Sequence changes in a minibinder designed against phosphoribosyl-AMP cyclohydrolase

The target is phosphoribosyl-AMP cyclohydrolase from Chloroherpeton thalassium: MKESEGIDVKLMDIVRFDKNGLIPAITQDYETGKVLMLAYMNKESLEVTLKERKACYWSRSRQELWLKGATSGNFQEVMQISIDCDADAILLKVKQKGGACHVGYYSCFYRQVENDNSSLSICDKLVFDAEEVYGKSNKK

The starting design is a helical minibinder of 74 residues: GVSGADRRRLRRLSQEVIRLYRKWEGLKANPGASERERRRTHLANVLAIIEAETFARKVGVNSEALARKIWAAA

Predicted complex (target, then binder):
Amino acid sequence: MKESEGIDVKLMDIVRFDKNGLIPAITQDYETGKVLMLAYMNKESLEVTLKERKACYWSRSRQELWLKGATSGNFQEVMQISIDCDADAILLKVKQKGGACHVGYYSCFYRQVENDNSSLSICDKLVFDAEEVYGKSNKK
Amino acid sequence: GVSGADRRRLRRLSQEVIRLYRKWEGLKANPGASERERRRTHLANVLAIIEAETFARKVGVNSEALARKIWAAA
Repeated sequence: MKESEGIDVKLMDIVRFDKNGLIPAITQDYETGKVLMLAYMNKESLEVTLKERKACYWSRSRQELWLKGATSGNFQEVMQISIDCDADAILLKVKQKGGACHVGYYSCFYRQVENDNSSLSICDKLVFDAEEVYGKSNKK
Repeated sequence: GVSGADRRRLRRLSQEVIRLYRKWEGLKANPGASERERRRTHLANVLAIIEAETFARKVGVNSEALARKIWAAA
């Protein structure tokens, strides 16, 4: 007997990748609900994420898998995976110890548009030194 | 503490991460290399990293410390 109502399908059978084989993934802090980042997955990175419950993305700029935390050891442990109503976006709820943003902020959404639309302000705090963790990645 | 057997297994897992990383880097640097082989090697490296991290957590080794040790050796 079912103890809860569910849908008997596999995620990989219903996800809708775009014409480039990509699906957007929104990553949210499991404990606080804070939105951390938006990135992309292809079939391969989504399969890794589902199987291993470590957030693995697809880097559009590098055209390669991007295992979040591979360099720092601060992986995003996936606690919950959801799909939107059109099956064309993924929501990951994660436990994260470091920052999601390569600049060093906890969230990549660290700049807030002010109510007058004339300026941006910092709305998050730095949680690590990006140069110390990633080395010389600052370019102009 | 971490047993001698656990330390040896973690060392072997870490060495496999480094081996796959170096192979993948070599394929990336070669414009004639098969895209399929490059992607397959990177996937294997990703999975090896996850296996090493998972074992490290199981035996009480800090993930940040493991990452620093691996990437210092690579």

The site combines a nonpolar patch, formed by target Leu65, Leu67, Ala70 and Phe75, with charged residues including Glu44, Glu52, Lys54, Glu64 and Glu77. The binder's second helix lies across this surface, its first helix reaches target Glu64, and its third meets the target segment from Ala70 to Asn74. All structures and binding outcomes here are computed, and none is measured. Each variant is built from and compared with the current lead, initially the starting design.

The first variant combines K28Y, I49L, S63Y and A67H. Originally, binder Lys28 pairs with target Glu64, Ile49 rests on target Leu67, Ala70 and Phe75, and Ser63 and Ala67 meet target Gly73 and Ser72. In a word, predicted binding is worse, and by a wide margin. No reliable pose emerges, so contacts cannot identify the cause.

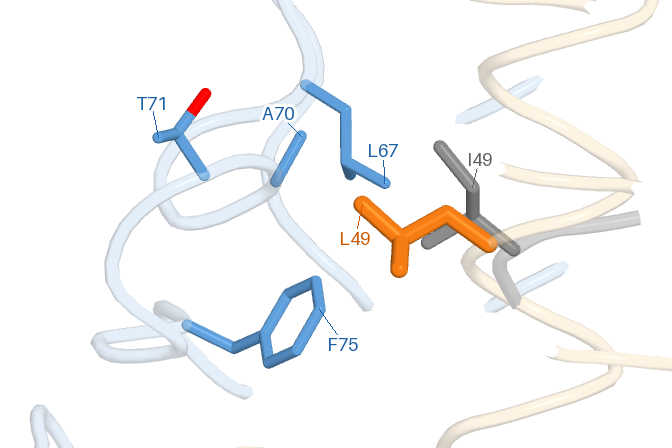
I49L is shown with the old side chain gray, the new one orange, and target Leu67, Ala70, Thr71 and Phe75 blue. The close-ups each come from a single predicted structure, whose polar contacts are dashed; only those that persist from model to model count as bonds in the text.

W24F, N45L and K69R alter a tryptophan lying against target Glu64 and two residues without steady target contacts. Following these mutations, the complex shows improved predicted binding, and the variant becomes the current lead. Phe24 only grazes target Glu64, and the others still make no steady contact, leaving the gain unexplained.

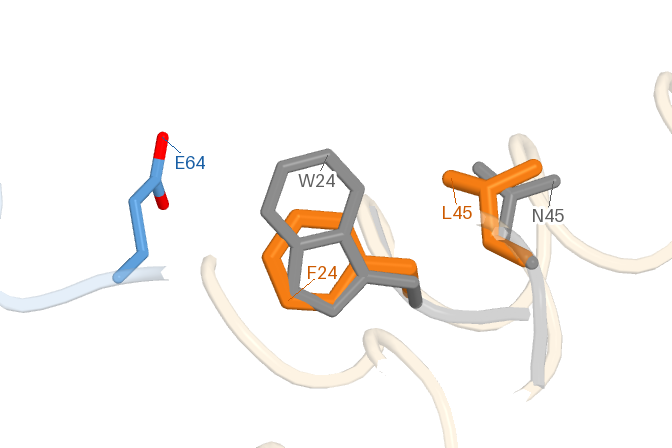
W24F and N45L are shown with target Glu64.

H42K and A72E replace a histidine touching target Glu64 and Leu65 and an alanine outside the interface. The change seems to do nothing to modelled binding and is not kept. Lys42 adds a salt bridge to target Glu64, perhaps offset by the binder's own Glu64 losing its hydrogen bond to target Asn74.

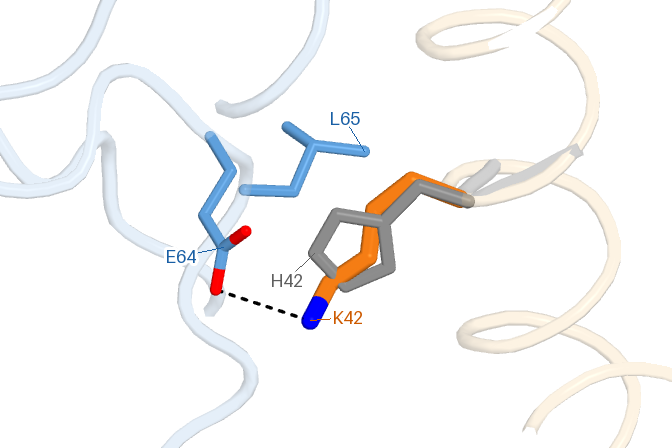
H42K is shown with target Glu64 and Leu65.

V46W and I50R change two residues that share target Leu67, with Val46 also touching target Leu65 and Ile50 reaching target Glu52 and Lys54. Applied together, they yield a far looser binder in the prediction and are discarded. The pose is uncertain, but a large ring and a long charged side chain plausibly fit poorly where compact nonpolar groups sit.

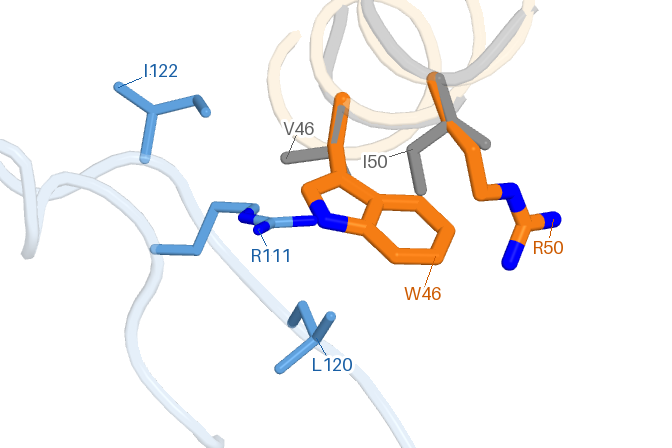
V46W and I50R are shown with target Arg111, Leu120 and Ile122, with the old binder laid onto the new pose.

Next come R36K, H42N, R57K and S63V. Binder Arg36 has no steady partner, His42 touches target Glu64 and Leu65, Arg57 pairs with target Glu77 near target Lys54, and Ser63 meets target Gly73. The mutant is expected to bind much as the current lead does and is set aside. Asn42 gains a hydrogen bond to the backbone of target Leu65, while Ile49 loses target Phe75, so gains and losses may cancel.

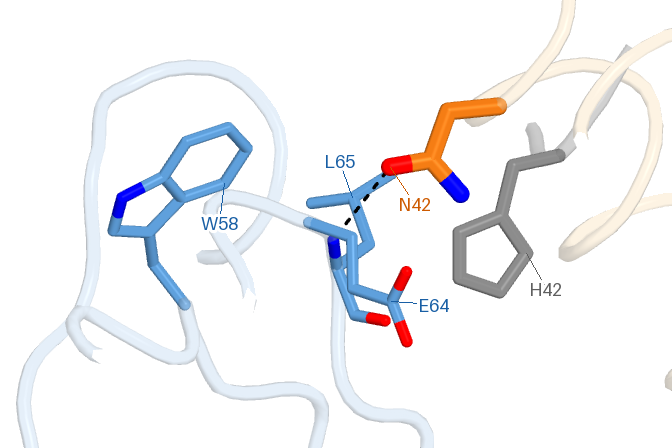
H42N is shown with target Trp58, Glu64 and Leu65.

R36K, R57E and A72G change two noncontacting residues and reverse the charge beside target Lys54 and Glu77. The predicted effect is best summed up as neutral, and the current lead stands. Binder Glu57 now forms salt bridges with target Lys54 and Lys97, suggesting that this mixed patch offers partners for either charge.

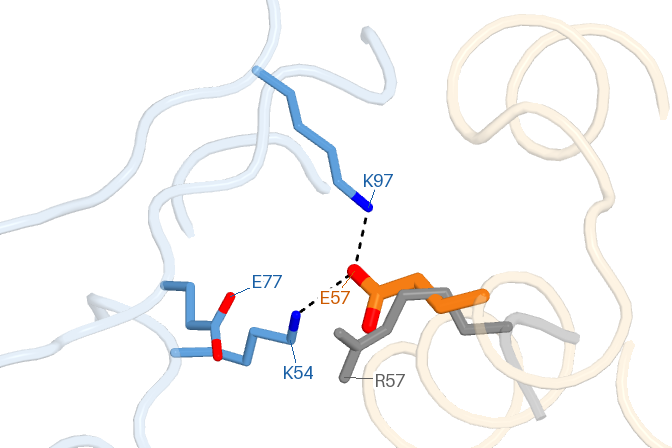
R57E is shown with target Lys54, Glu77 and Lys97.

E53Y and I70V replace a glutamate that pairs with target Lys54 and leans on target Phe75, and an isoleucine without steady contact. Following the mutations, computed binding improves slightly, and this variant becomes the current lead. Tyr53 lies against target Ser72, Gly73 and Phe75 and hydrogen-bonds to the backbone of target Thr71. A ring with a polar tip may suit this segment well enough to repay the lost salt bridge, although I70V could contribute.

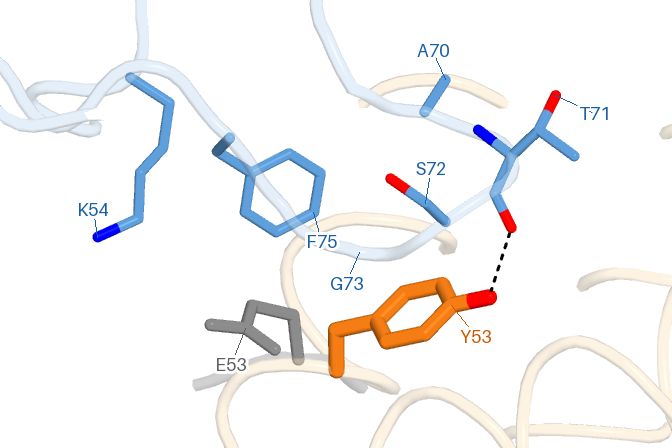
E53Y is shown with target Lys54, Ala70, Thr71, Ser72, Gly73 and Phe75.

K28T, V46I and W71Y involve all three helices. Binder Lys28 pairs with target Glu64, Val46 sits on target Leu65 and Leu67, and Trp71 rests on target Thr71 and bonds to its backbone. The changes seem to hurt predicted binding and are dropped. Ile46 keeps both leucine contacts and Tyr71 bonds to the backbone of target Ala70, but Thr28 has no steady partner. The lost salt bridge or the extra bulk at position 46 could be responsible.

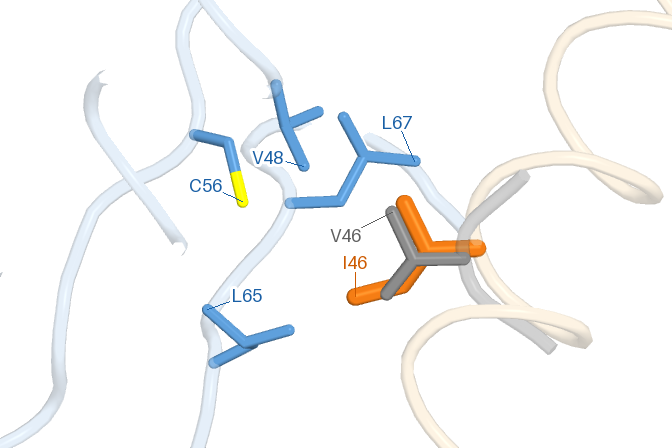
V46I is shown with target Val48, Cys56, Leu65 and Leu67.

Among R7K, R12K, A65E and W71F, only W71F alters a contacting residue, the tryptophan bonded to target Thr71. The set yields a looser modelled complex and is not retained. Phe71 touches target Ala70 and Thr71, but its ring has no hydrogen-bond donor. That is a plausible cost, as is the accompanying loss of the salt bridge from binder Lys28.

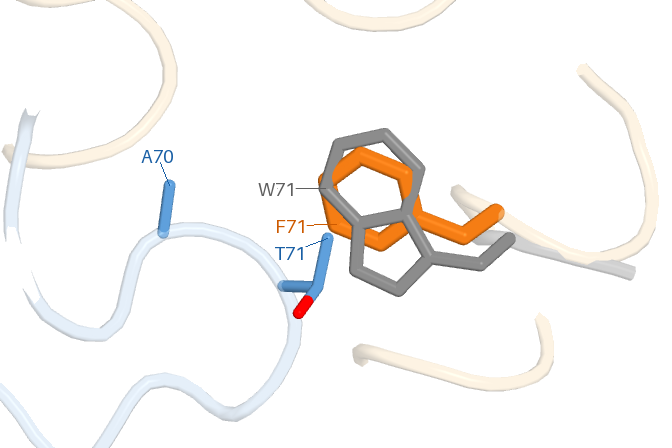
W71F is shown with target Ala70 and Thr71.

R39V and W71V replace the same tryptophan and an arginine that pairs with target Glu44 and lies against target Trp58. This mutant is expected to bind far less avidly than the current lead, which stays. Both valines still touch these target residues, but the salt bridge and hydrogen bond are gone. Small nonpolar groups appear to be inadequate at one or both positions.

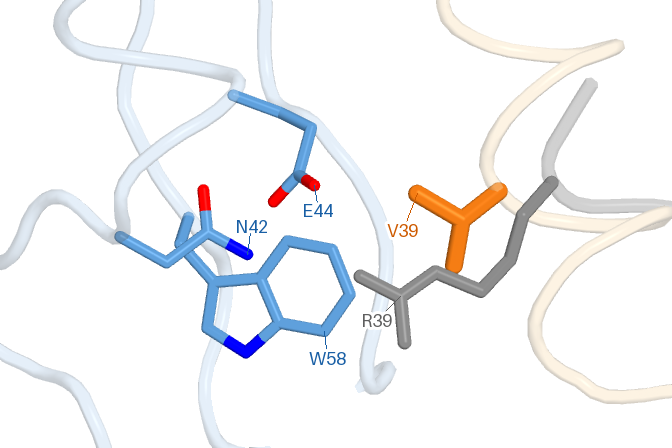
R39V is shown with target Asn42, Glu44 and Trp58.

H42R, A44K, V46M and I50L all fall in the second helix. Binder His42, Val46 and Ile50 together cover target Glu52, Lys54, Glu64, Leu65 and Leu67, while Ala44 has no steady contact. The one-word summary of predicted binding is worse, and the set is dropped. Arg42 gains a salt bridge to target Glu64 and Leu50 reaches target Phe75, yet Arg39 loses its salt bridge and Ile49 leaves target Leu67. Reshaping this face may unsettle neighbouring contacts.

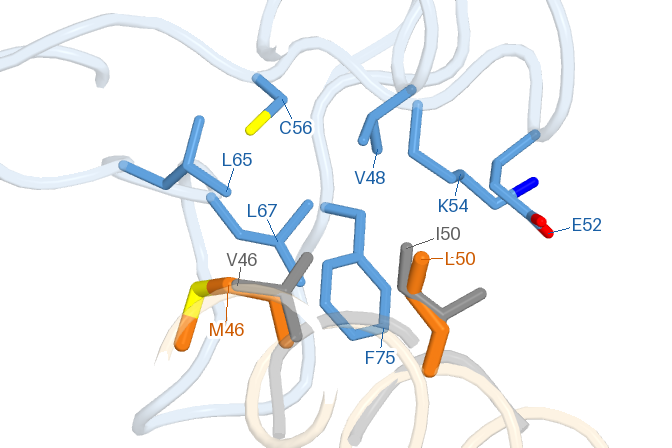
I50L and V46M are shown with target Val48, Glu52, Lys54, Cys56, Leu65, Leu67 and Phe75.

F24N, I49L and R57S alter, respectively, a faint contact with target Glu64, packing against target Leu67, Ala70 and Phe75, and a backbone hydrogen bond to target Gly73. Following these mutations, modelled binding is greatly impaired, and none is kept. Leu49 retains only target Leu67, Asn24 and Ser57 lack steady contacts, and binder Lys28 and Arg39 lose their salt bridges. Both variants containing I49L fare badly, suggesting that isoleucine's branching matters, though neither isolates it.

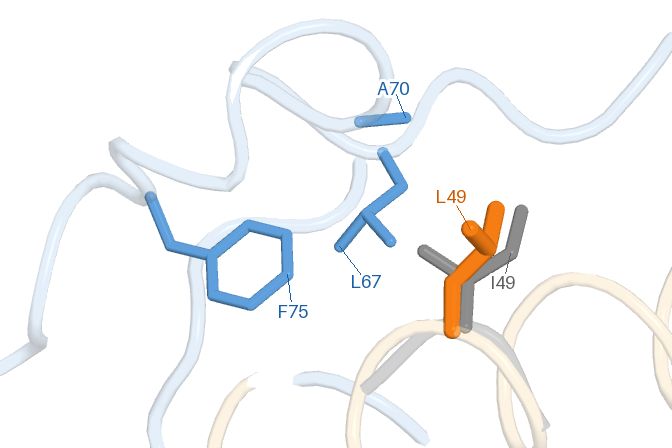
I49L is shown with target Leu67, Ala70 and Phe75.

A67S and W71Y change an alanine that brushes target Thr71 and Ser72, and the tryptophan bonded to target Thr71. The pair seems to make little difference to predicted binding and is not adopted. Ser67 and Tyr71 hydrogen-bond to the target backbone at Thr71 and Ala70, respectively. Tyrosine may substitute because it keeps both ring and donor, which would point to K28T or V46I in the earlier W71Y variant.

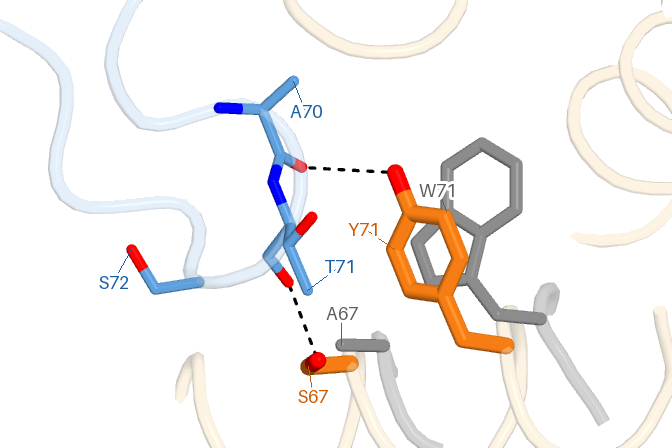
W71Y and A67S are shown with target Ala70, Thr71 and Ser72.

R39N and A67T replace that same alanine and the arginine contacting target Glu44 and Trp58. Applied to the current lead, they yield a binder predicted to be looser and are discarded. Thr67 bonds to the backbone of target Thr71 and Ser72 and touches target Lys139, but Asn39 only skims the surface. The new bonds apparently fail to compensate for the missing salt bridge.

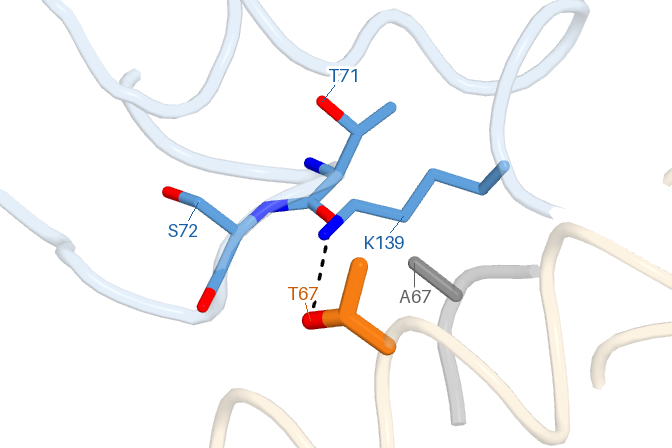
A67T is shown with target Thr71, Ser72 and Lys139.

Q15R, R57K and V70I change two noncontacting residues and the arginine bonded to the backbone of target Gly73. By prediction, the mutant should bind about as well as the current lead, which remains in place. Lys57 makes only marginal contact with target Glu77, so the arginine's hydrogen bond appears dispensable.

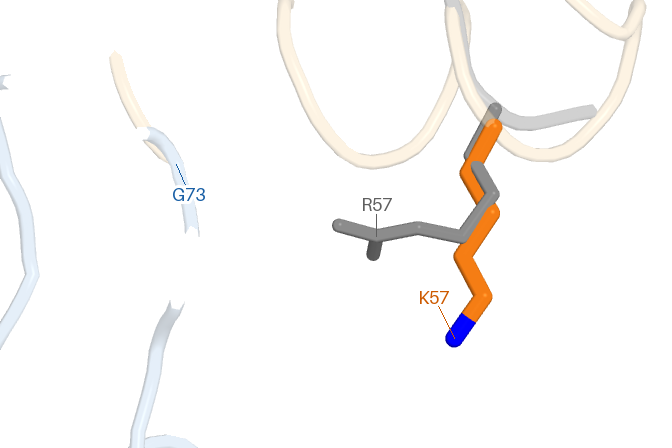
R57K is shown with target Gly73.

The next variant carries F24H, G26A, W71F and A73Q. Binder Phe24 grazes target Glu64 and Trp71 bonds to target Thr71, while the other two lack steady contacts. Worse is the word for its computed binding, and it is set aside. His24 remains marginal, and Phe71 again packs without a hydrogen bond, strengthening the inference that a donor matters there.

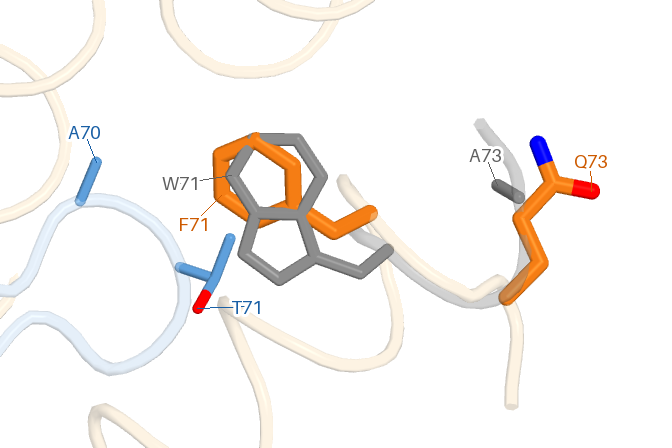
W71F and A73Q are shown with target Ala70 and Thr71.

G26A is then combined with H42N, R57K and S63V. Binder Gly26 has no steady partner, His42 touches target Glu64 and Leu65, Arg57 bonds to target Gly73, and Ser63 brushes target Ser72. Following these mutations, the complex shows improved predicted binding, and the variant becomes the current lead. Asn42 bonds to the backbone of target Leu65, Lys57 pairs with target Glu77, Val63 rests on target Gly73, and Ile50 gains target Phe75. Three of these mutations appear in an earlier neutral variant, so any benefit from them may depend on Ala26 or on the intervening E53Y and I70V.

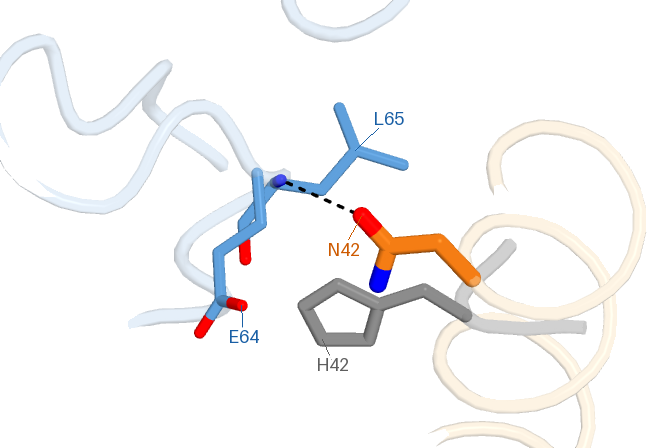
H42N is shown with target Glu64 and Leu65.

L43M and I50W replace a leucine touching target Glu44 and Leu65 and an isoleucine touching target Glu52, Lys54, Leu67 and Phe75. The change seems to hurt modelled binding severely and is discarded. Both new residues reach target Val48, and Trp50 adds target Cys56, but binder Val46, Leu47 and Ile49 lose target Leu67, Glu52 and Ala70, respectively. The large ring may prop the helix away from its usual seat.

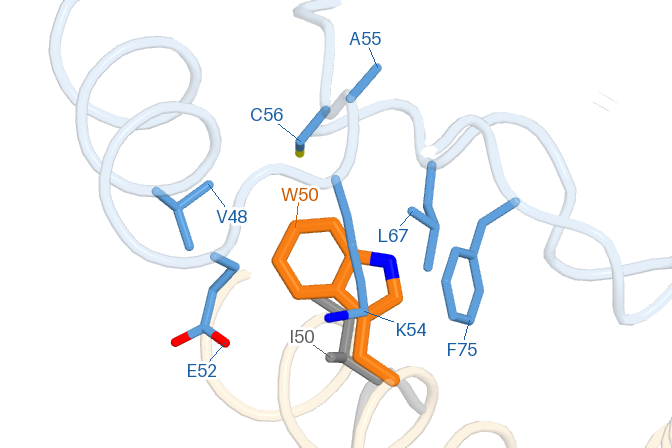
I50W is shown with target Val48, Glu52, Lys54, Ala55, Cys56, Leu67 and Phe75.

The best design overall carries W24F, G26A, H42N, N45L, E53Y, R57K, S63V, K69R and I70V. It is predicted to bind far better than the starting design, with a confidently modelled interface.

Its sequence is: GVSGADRRRLRRLSQEVIRLYRKFEALKANPGASERERRRTNLALVLAIIEAYTFAKKVGVNVEALARRVWAAA

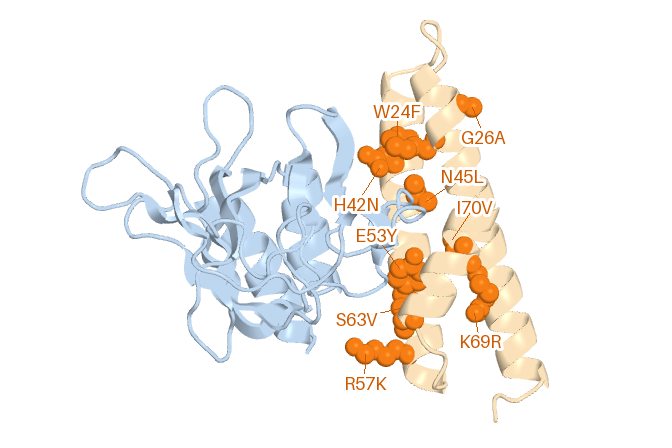
The whole final complex is shown with the target pale blue, the binder pale orange, and side chains that differ from the start as orange spheres.

The predictions favor a second helix that lays Leu43, Val46, Ile49 and Ile50 across target Leu65, Leu67, Ala70 and Phe75. Around this core, they favor Lys28 and Arg39 opposite target Glu64 and Glu44, and aromatic hydrogen-bond donors, Tyr53 and Trp71, against the target backbone around Ala70, with tyrosine a possible alternative at 71. Asn42, Lys57 and Val63 suit the final background, although position 57 tolerates either charge in an earlier one. Because every variant carries several mutations, these individual assignments remain inferences. On that basis, the predictions argue against enlarging or rebranching binder positions 46, 49 and 50, removing the positive charge at 28 or 39, or leaving position 71 without a donor, even when the variant gains contacts elsewhere.